# Nanobody design against Cystatin F

The target was Cystatin F: MRAATLLTLCCLAAGSCRAPPDFCSQDLNLGIQPGSPKPINTNDPRVLKAARYSVEQFNNYTNDIFLYKEAHISKALVQVVKGLKYMIEVQISRTTCRKTSHPTLDHCDFQTNPALQQTLWCYSVVWVIPWLQWVQVPVLRCH

The starting nanobody, numbered sequentially like the target rather than by an antibody scheme, was: EVQLVESGGGVVQPGGSLRLSCVASRITFPIYLMAWYRQTPGNQRDWLATIFIDGSTEYADSVKGRFTVSRDNAKNTVYLQMNSLRPEDTALYYCRDDDFDYWGQGTLVTVSS

In silico complex, binder last:
């Protein structure tokens, strides 16, 4: 398997591009040695905040009339790098809040009308460097 | 909710040393990032150093070589060893759970010239 082939697999959907977690973490060891990814409690406030960053990115890059909100986090890993990387599996679900209203997601309720309900399963990577007040979501795949 | 308490501040002469401590309590989840900040009157809090759960560290240029951060995960305590102190190091020193924005109340360091 060539590195170019693996990089092609990293760009799967929704304009997000990422390498597979196991492969990419090996590539990051040159010159800087990141820690191993480790399980983190899905109720941890840091994980909850990472899920919010993920769904906010989803809302920014998609054209749905309604905003999505994080509904359930099924798995989370954390990795010490230059900052912290969170690798999360999160369900996001459509809310009753319209994107054009620019509401705070905290006040958005999930859709209850079956014709409007939509839930997506997402994998995301959230990278935070808090002392620089910097956050990115380099990977977001939802289906 | 995490509670952070700083201690070890005091008055010291220029060139002296102090060791600050930050004890975390009411911990529901491991604290992955602990940071030290300082504040002088009328200014924003300045980042000084961060220590990760694995012991790795980052420092602001203004304190590299003089300040050392360490942690004892068994005691949920983070330390700031401050050497070669200068009058401009006079400030209120805070620890922070940097990833989640929890702050202590601060401990005062005065470097008298």

Every structure and outcome here was computed, and none was measured in an experiment.

## CDR2 and CDR3 around target V80, P130 and W131

Trial 1 changed the binder's D to I at position 54 in CDR2 and D to G at position 98 in CDR3. The two aspartates had rested against target V80 and P130, respectively. The modelled interface deteriorated, and the starting design remained the current lead. The variant could not be placed reliably on the target, leaving the effects of the two mutations unresolved.

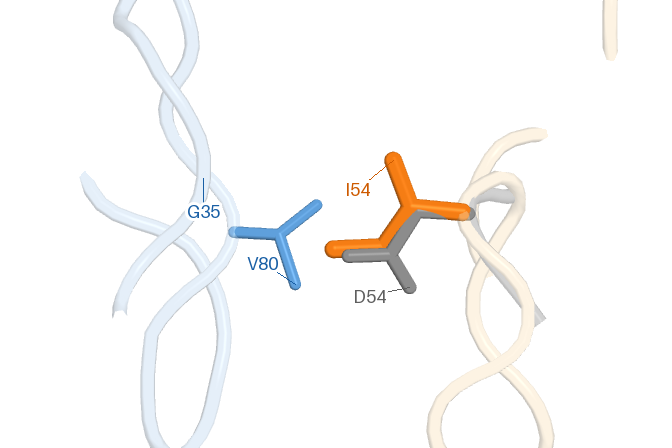
D to I at position 54 near target G35 and V80, with the variant laid onto the earlier pose, the old side chain in gray, the new one in orange and target residues in blue. Dashes in these pictures mark polar contacts in a single prediction; the text counts only contacts that most of the models share.

Trial 2 made one CDR2 mutation, F to M at position 52, where the ring had touched target V80, G83, L84 and W131. The modelled interface improved, and this variant became the current lead. Methionine kept V80 and W131, and binder L33 now reached W131 too, although binder D97 lost its salt bridge to target R46. A flexible hydrophobic chain may have fitted beside the tryptophan more easily than a rigid ring.

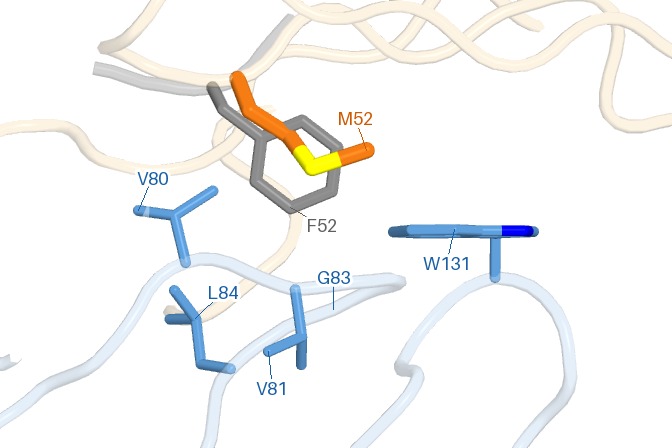
F to M at position 52, with target V80, V81, G83, L84 and W131.

In trial 3, M went back to F at position 52, alongside E to F at position 58 in CDR2. Both outgoing residues had touched target W131, and M52 also V80. The pair was far inferior by the score, with no dependable binding arrangement. Since the variant differed from the starting design only at position 58, and that design had a defined pose, F58 was probably a liability.

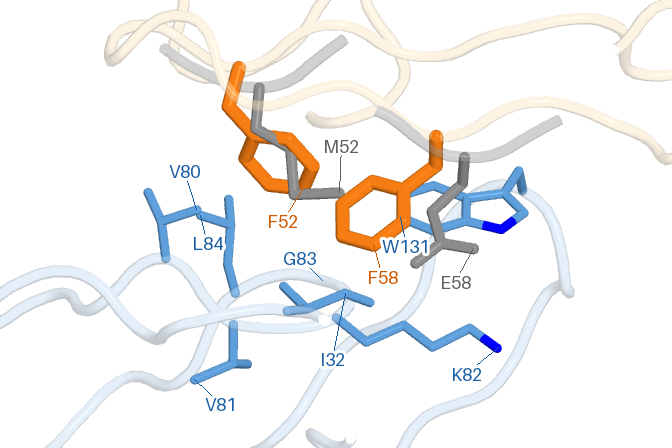
M to F at position 52 and E to F at position 58, with target I32, V80, V81, K82, G83, L84 and W131.

## CDR1 and nearby loops, from target R46 to W131

Trial 4 tested L to F at position 33 in CDR1, where leucine had lain against target L84, P130 and W131. The modelled interface deteriorated sharply. No trustworthy pose emerged, so the contacts could not explain why phenylalanine did not suit this hydrophobic patch.

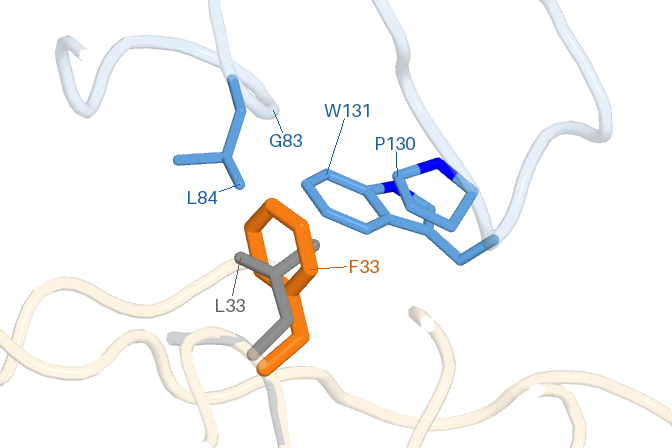
L to F at position 33, with target G83, L84, P130 and W131.

Trial 5 combined L to F at position 33 with F to D at position 29, also in CDR1. Besides the leucine's contacts, this put in play those of binder F29 with target D44 and P45. The result was again far inferior by the score, and the binder's placement was uncertain. An aspartate near D44 might be repelled, but F33 alone had already caused a large loss.

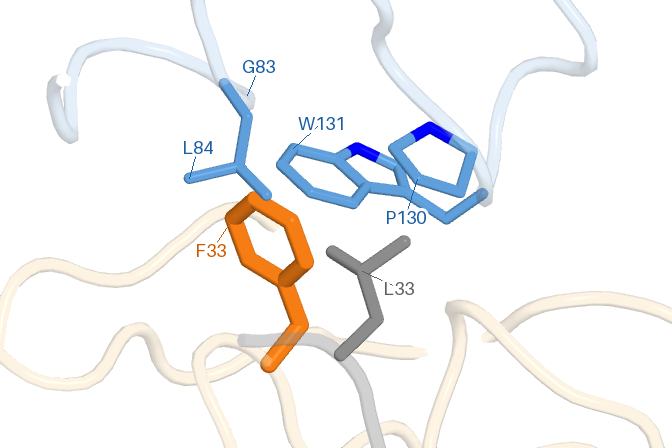
L to F at position 33, with target G83, L84, P130 and W131.

Trial 6 changed Y to I at position 32 in CDR1, whose ring had spanned target R46, V78 and L84. A large deterioration of the modelled interface followed, with no reliable pose. Tyrosine can lie along an arginine while covering aliphatic side chains, and the shorter, branched isoleucine probably could not do both.

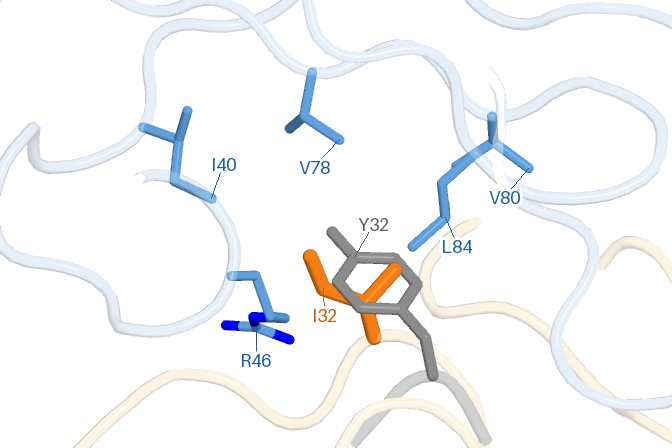
Y to I at position 32, with target I40, R46, V78, V80 and L84.

Trial 7 paired P to G at position 30 in CDR1 with T to I at position 50 in CDR2. The proline's backbone had hydrogen-bonded to target R46, and the threonine had touched W131. By the score, the variant was far inferior, and its position on the target was unresolved. Glycine may have loosened the loop, or isoleucine crowded W131, but neither was tested alone.

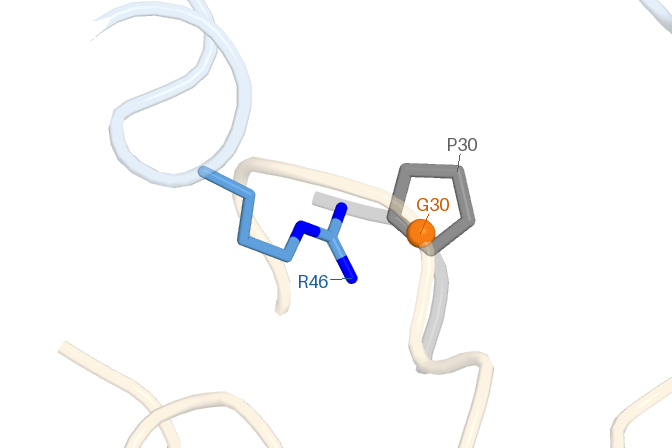
P to G at position 30, with target R46.

Trial 8 introduced T to K at position 50 and D to F at position 98, replacing binder residues that had met target W131 and P130, respectively. The modelled interface deteriorated greatly and had no settled geometry. Burying a lysine's charge could have been costly, as could exchanging a small acid for a ring.

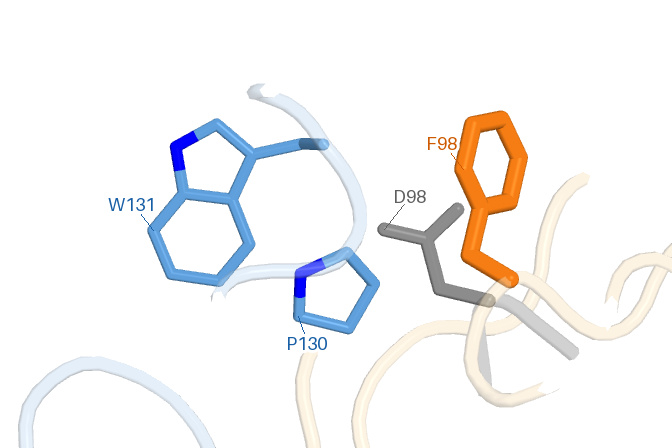
D to F at position 98, with target P130 and W131.

Trial 9 shortened two CDR1 side chains, Y to S at position 32 and L to V at position 33. Together they had covered target R46, V78, L84, P130 and W131. This design was far inferior by the score and could not be positioned with confidence. The smaller residues plausibly left too much hydrophobic surface uncovered.

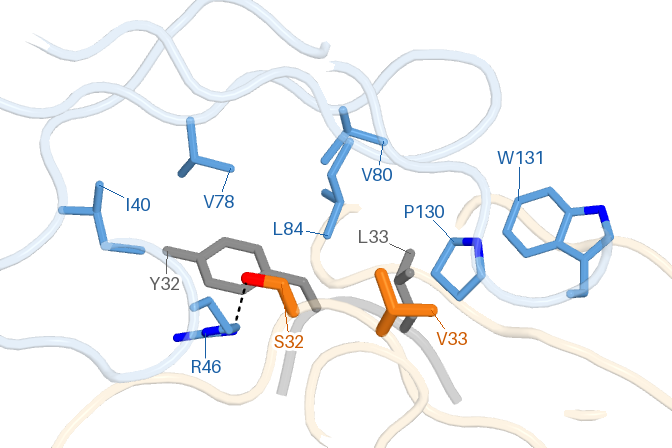
Y to S at position 32 and L to V at position 33, with target I40, R46, V78, V80, L84, P130 and W131.

Trial 10 changed F to Y at position 29 and L to W at position 33. The phenylalanine had touched target D44 and P45, and the leucine L84, P130 and W131. The modelled interface improved, and both mutations joined M52 in the current lead.

Binder W33 lay against target P130 and W131, while Y29 only grazed R46. Elsewhere, binder W47 reached target L132, M52 reached G83, and D98 formed a salt bridge with R46. Binder E58 left W131, and D99 stopped resting against R46 and L84. The indole may have offered a useful face to the proline and tryptophan, but the gain belonged to the pair, and the contacts did not explain the contrast with F33.

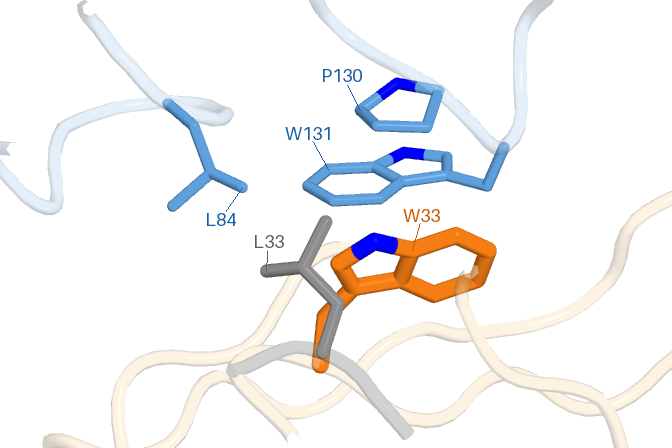
L to W at position 33, with target L84, P130 and W131.

## CDR1 and CDR2 at the edges of the site

Trial 11 combined I to D at position 31 in CDR1 with D to M at position 54. Both old residues had made only glancing contacts, the isoleucine with target R46 and the aspartate with P34 and V80. The variant was far inferior by the score and adopted a different pose. Binder D31 brushed target R141, while M54 hydrogen-bonded through its backbone to K75 and E89 and lay among K75, L77, M87, I88, E89 and Y123. These contacts apparently did not make up for leaving the earlier arrangement.

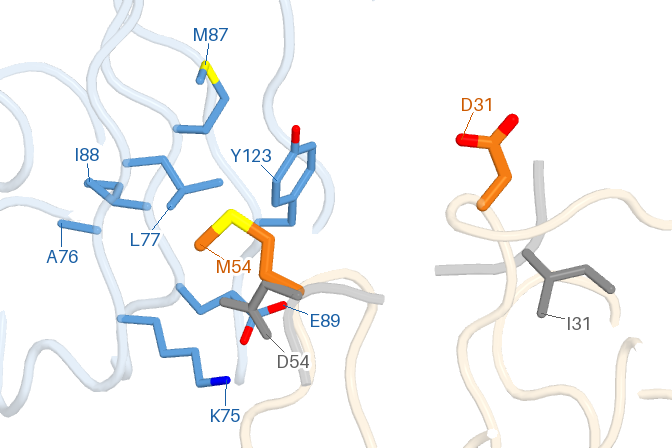
I to D at position 31 and D to M at position 54, with the old binder laid onto the new pose beside target K75, A76, L77, M87, I88, E89 and Y123.

Trial 12 returned Y to F at position 29 and changed D to T at position 54. The tyrosine had skimmed target R46, and the aspartate P34 and V80. The modelled interface deteriorated severely, leaving no credible pose. Such light contacts did not account for the loss, and either mutation could have been responsible.

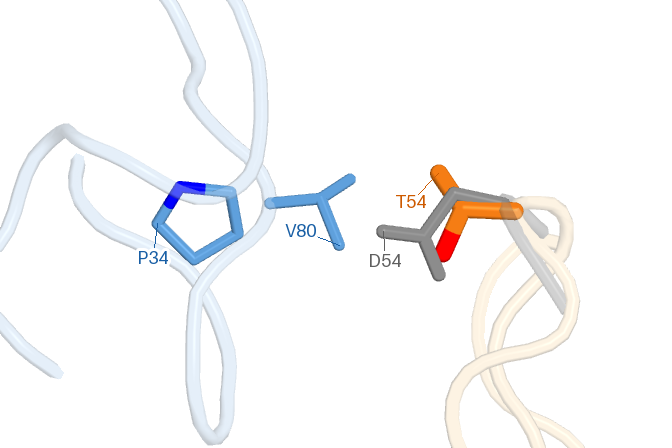
D to T at position 54, with the variant laid onto the earlier pose near target P34 and V80.

Trial 13 tested P to S at position 30 with E to R at position 58. The proline still made its backbone hydrogen bond to target R46, and the glutamate by then touched K82. The score placed this variant far below the current lead, and its pose was uncertain. Serine may have relaxed the loop, or arginine may have been repelled by K82.

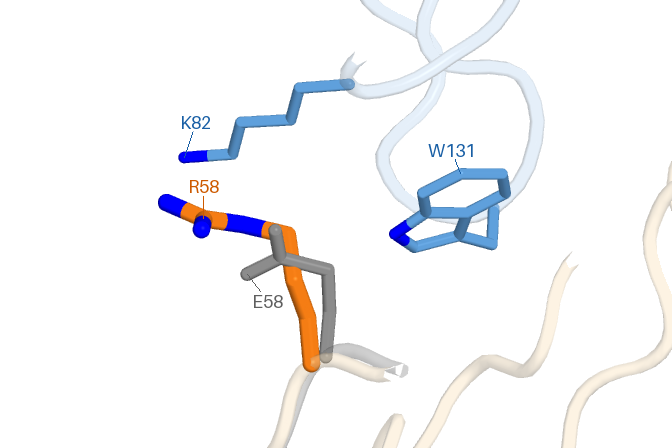
E to R at position 58, with the variant laid onto the earlier pose near target K82 and W131.

Trial 14 made the CDR1 mutations I to F at position 31 and Y to K at position 32. The isoleucine had just reached target R46, whereas the tyrosine had covered I40, R46, V78 and L84. The modelled interface deteriorated, and the pose shifted. Binder F31 met target K38, V78, V80 and L84, but K32 found no lasting partner. The hydrogen bond from binder P30 to R46 and the contact of M52 with G83 were lost. The new ring seemed to take over only part of the tyrosine's role.

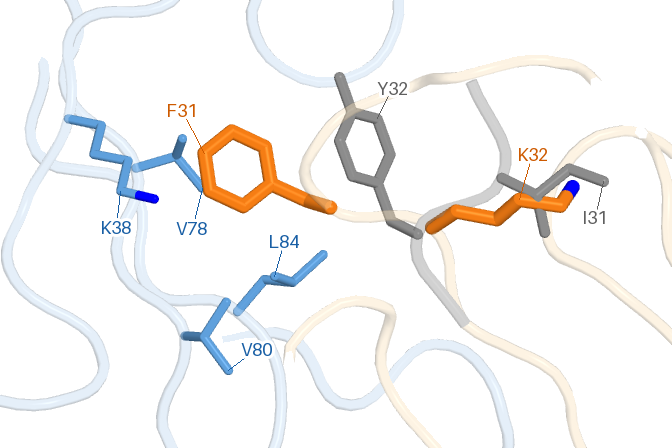
I to F at position 31 and Y to K at position 32, with the old binder laid onto the new pose beside target K38, V78, V80 and L84.

## Around target I32, Q33 and R46

Trial 15 changed T to V at position 50 and D to N at position 54. The threonine had rested on target W131, and the aspartate had lightly touched P34 and V80. This pair was superior by the score, and both mutations entered the current lead.

Binder V50 kept the W131 contact, while N54 and S56 hydrogen-bonded to the backbone of target Q33. Binder M52 and S56 also reached target I32, with M52 giving up G83. Valine offered a nonpolar surface of threonine's size, and asparagine can donate a hydrogen bond where aspartate normally cannot. Either or both may have drawn CDR2 toward this target loop.

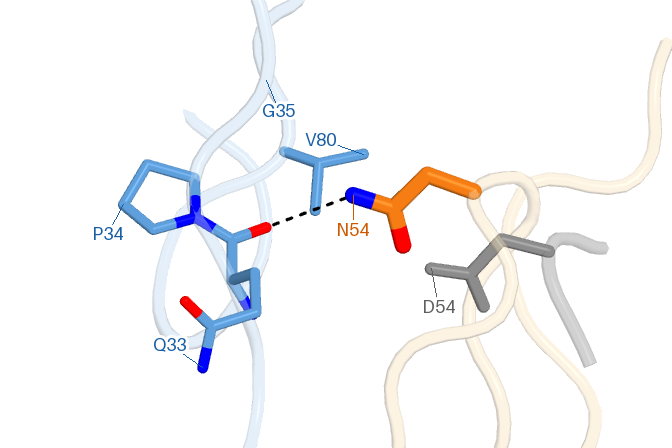
D to N at position 54, with target Q33, P34, G35 and V80.

Trial 16 combined Y to D at position 32 with F to Y at position 100 in CDR3. The tyrosine had covered target I40, R46, V78 and L84, while the phenylalanine no longer had a consistent contact. The modelled interface deteriorated heavily. Binder D32 formed a salt bridge with R46 and E58 met target K82, but Y100 stayed unengaged. Binder Y29 lost a contact with target D44, and the hydrogen bonds from P30 and N54 disappeared. The charge pair probably could not replace the ring's broad coverage.

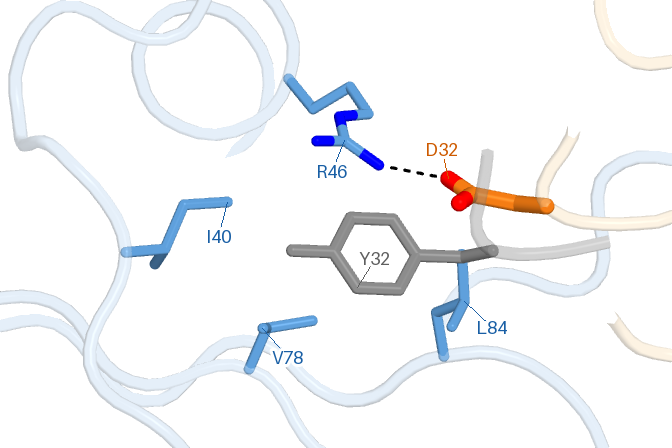
Y to D at position 32, with target I40, R46, V78 and L84.

Trial 17 changed Y to S at position 59, a CDR2 residue with no persistent target contact. The modelled interface was essentially unchanged, and the current lead was retained. Serine made no stable contact either, consistent with a position outside the interface.

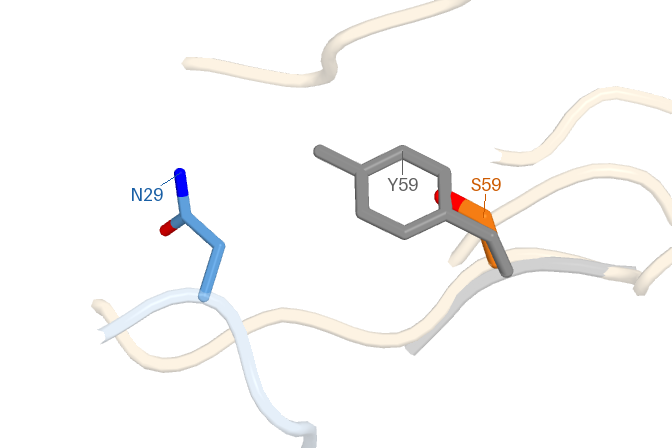
Y to S at position 59, with target N29.

## What Cystatin F wants from a binder

The best design came from trial 15 and carried Y29, W33, V50, M52 and N54. It was far superior to the start by the score, although its predicted interface was only moderately confident.

Its sequence was: EVQLVESGGGVVQPGGSLRLSCVASRITYPIYWMAWYRQTPGNQRDWLAVIMINGSTEYADSVKGRFTVSRDNAKNTVYLQMNSLRPEDTALYYCRDDDFDYWGQGTLVTVSS

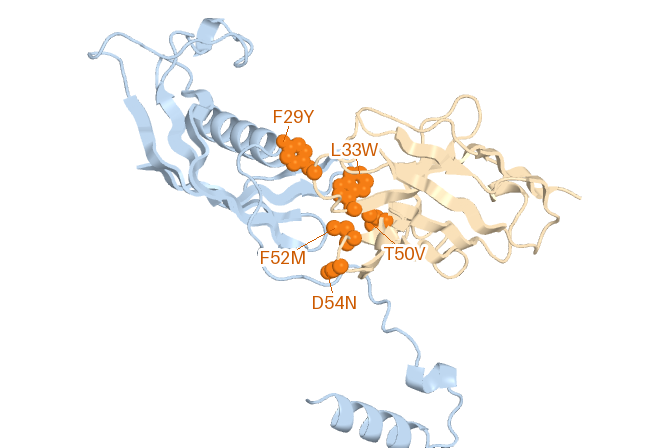
The final complex, with the target in pale blue, the binder in pale orange and side chains that differ from the start as orange spheres.

The predictions favored a largely hydrophobic surround for target W131, supplied by binder W33, V50 and M52 and by framework Y37 and W47. Y37 also hydrogen-bonded to that tryptophan's backbone. Methionine at position 52, the only improvement isolated by a single mutation, ended up linking target I32, V80, L84 and W131.

At target R46, they favored the ring of binder Y32, which also covered I40, V78 and L84, together with the backbone hydrogen bond from P30 and a salt bridge from D98. Binder Y29 lay against neighboring target D44 and P45. Along target I32 and Q33, they favored small polar residues, with binder N54, S56 and T57 hydrogen-bonding to the target's backbone.

The predictions argued against isoleucine at binder position 32, phenylalanine at 33 and probably phenylalanine at 58. Every other replacement of Y32, and every replacement of P30 or D98, also fared poorly, as did isoleucine or lysine at 50 and isoleucine, methionine or threonine at 54. Those warnings were less certain, because each of these mutations came with a second one.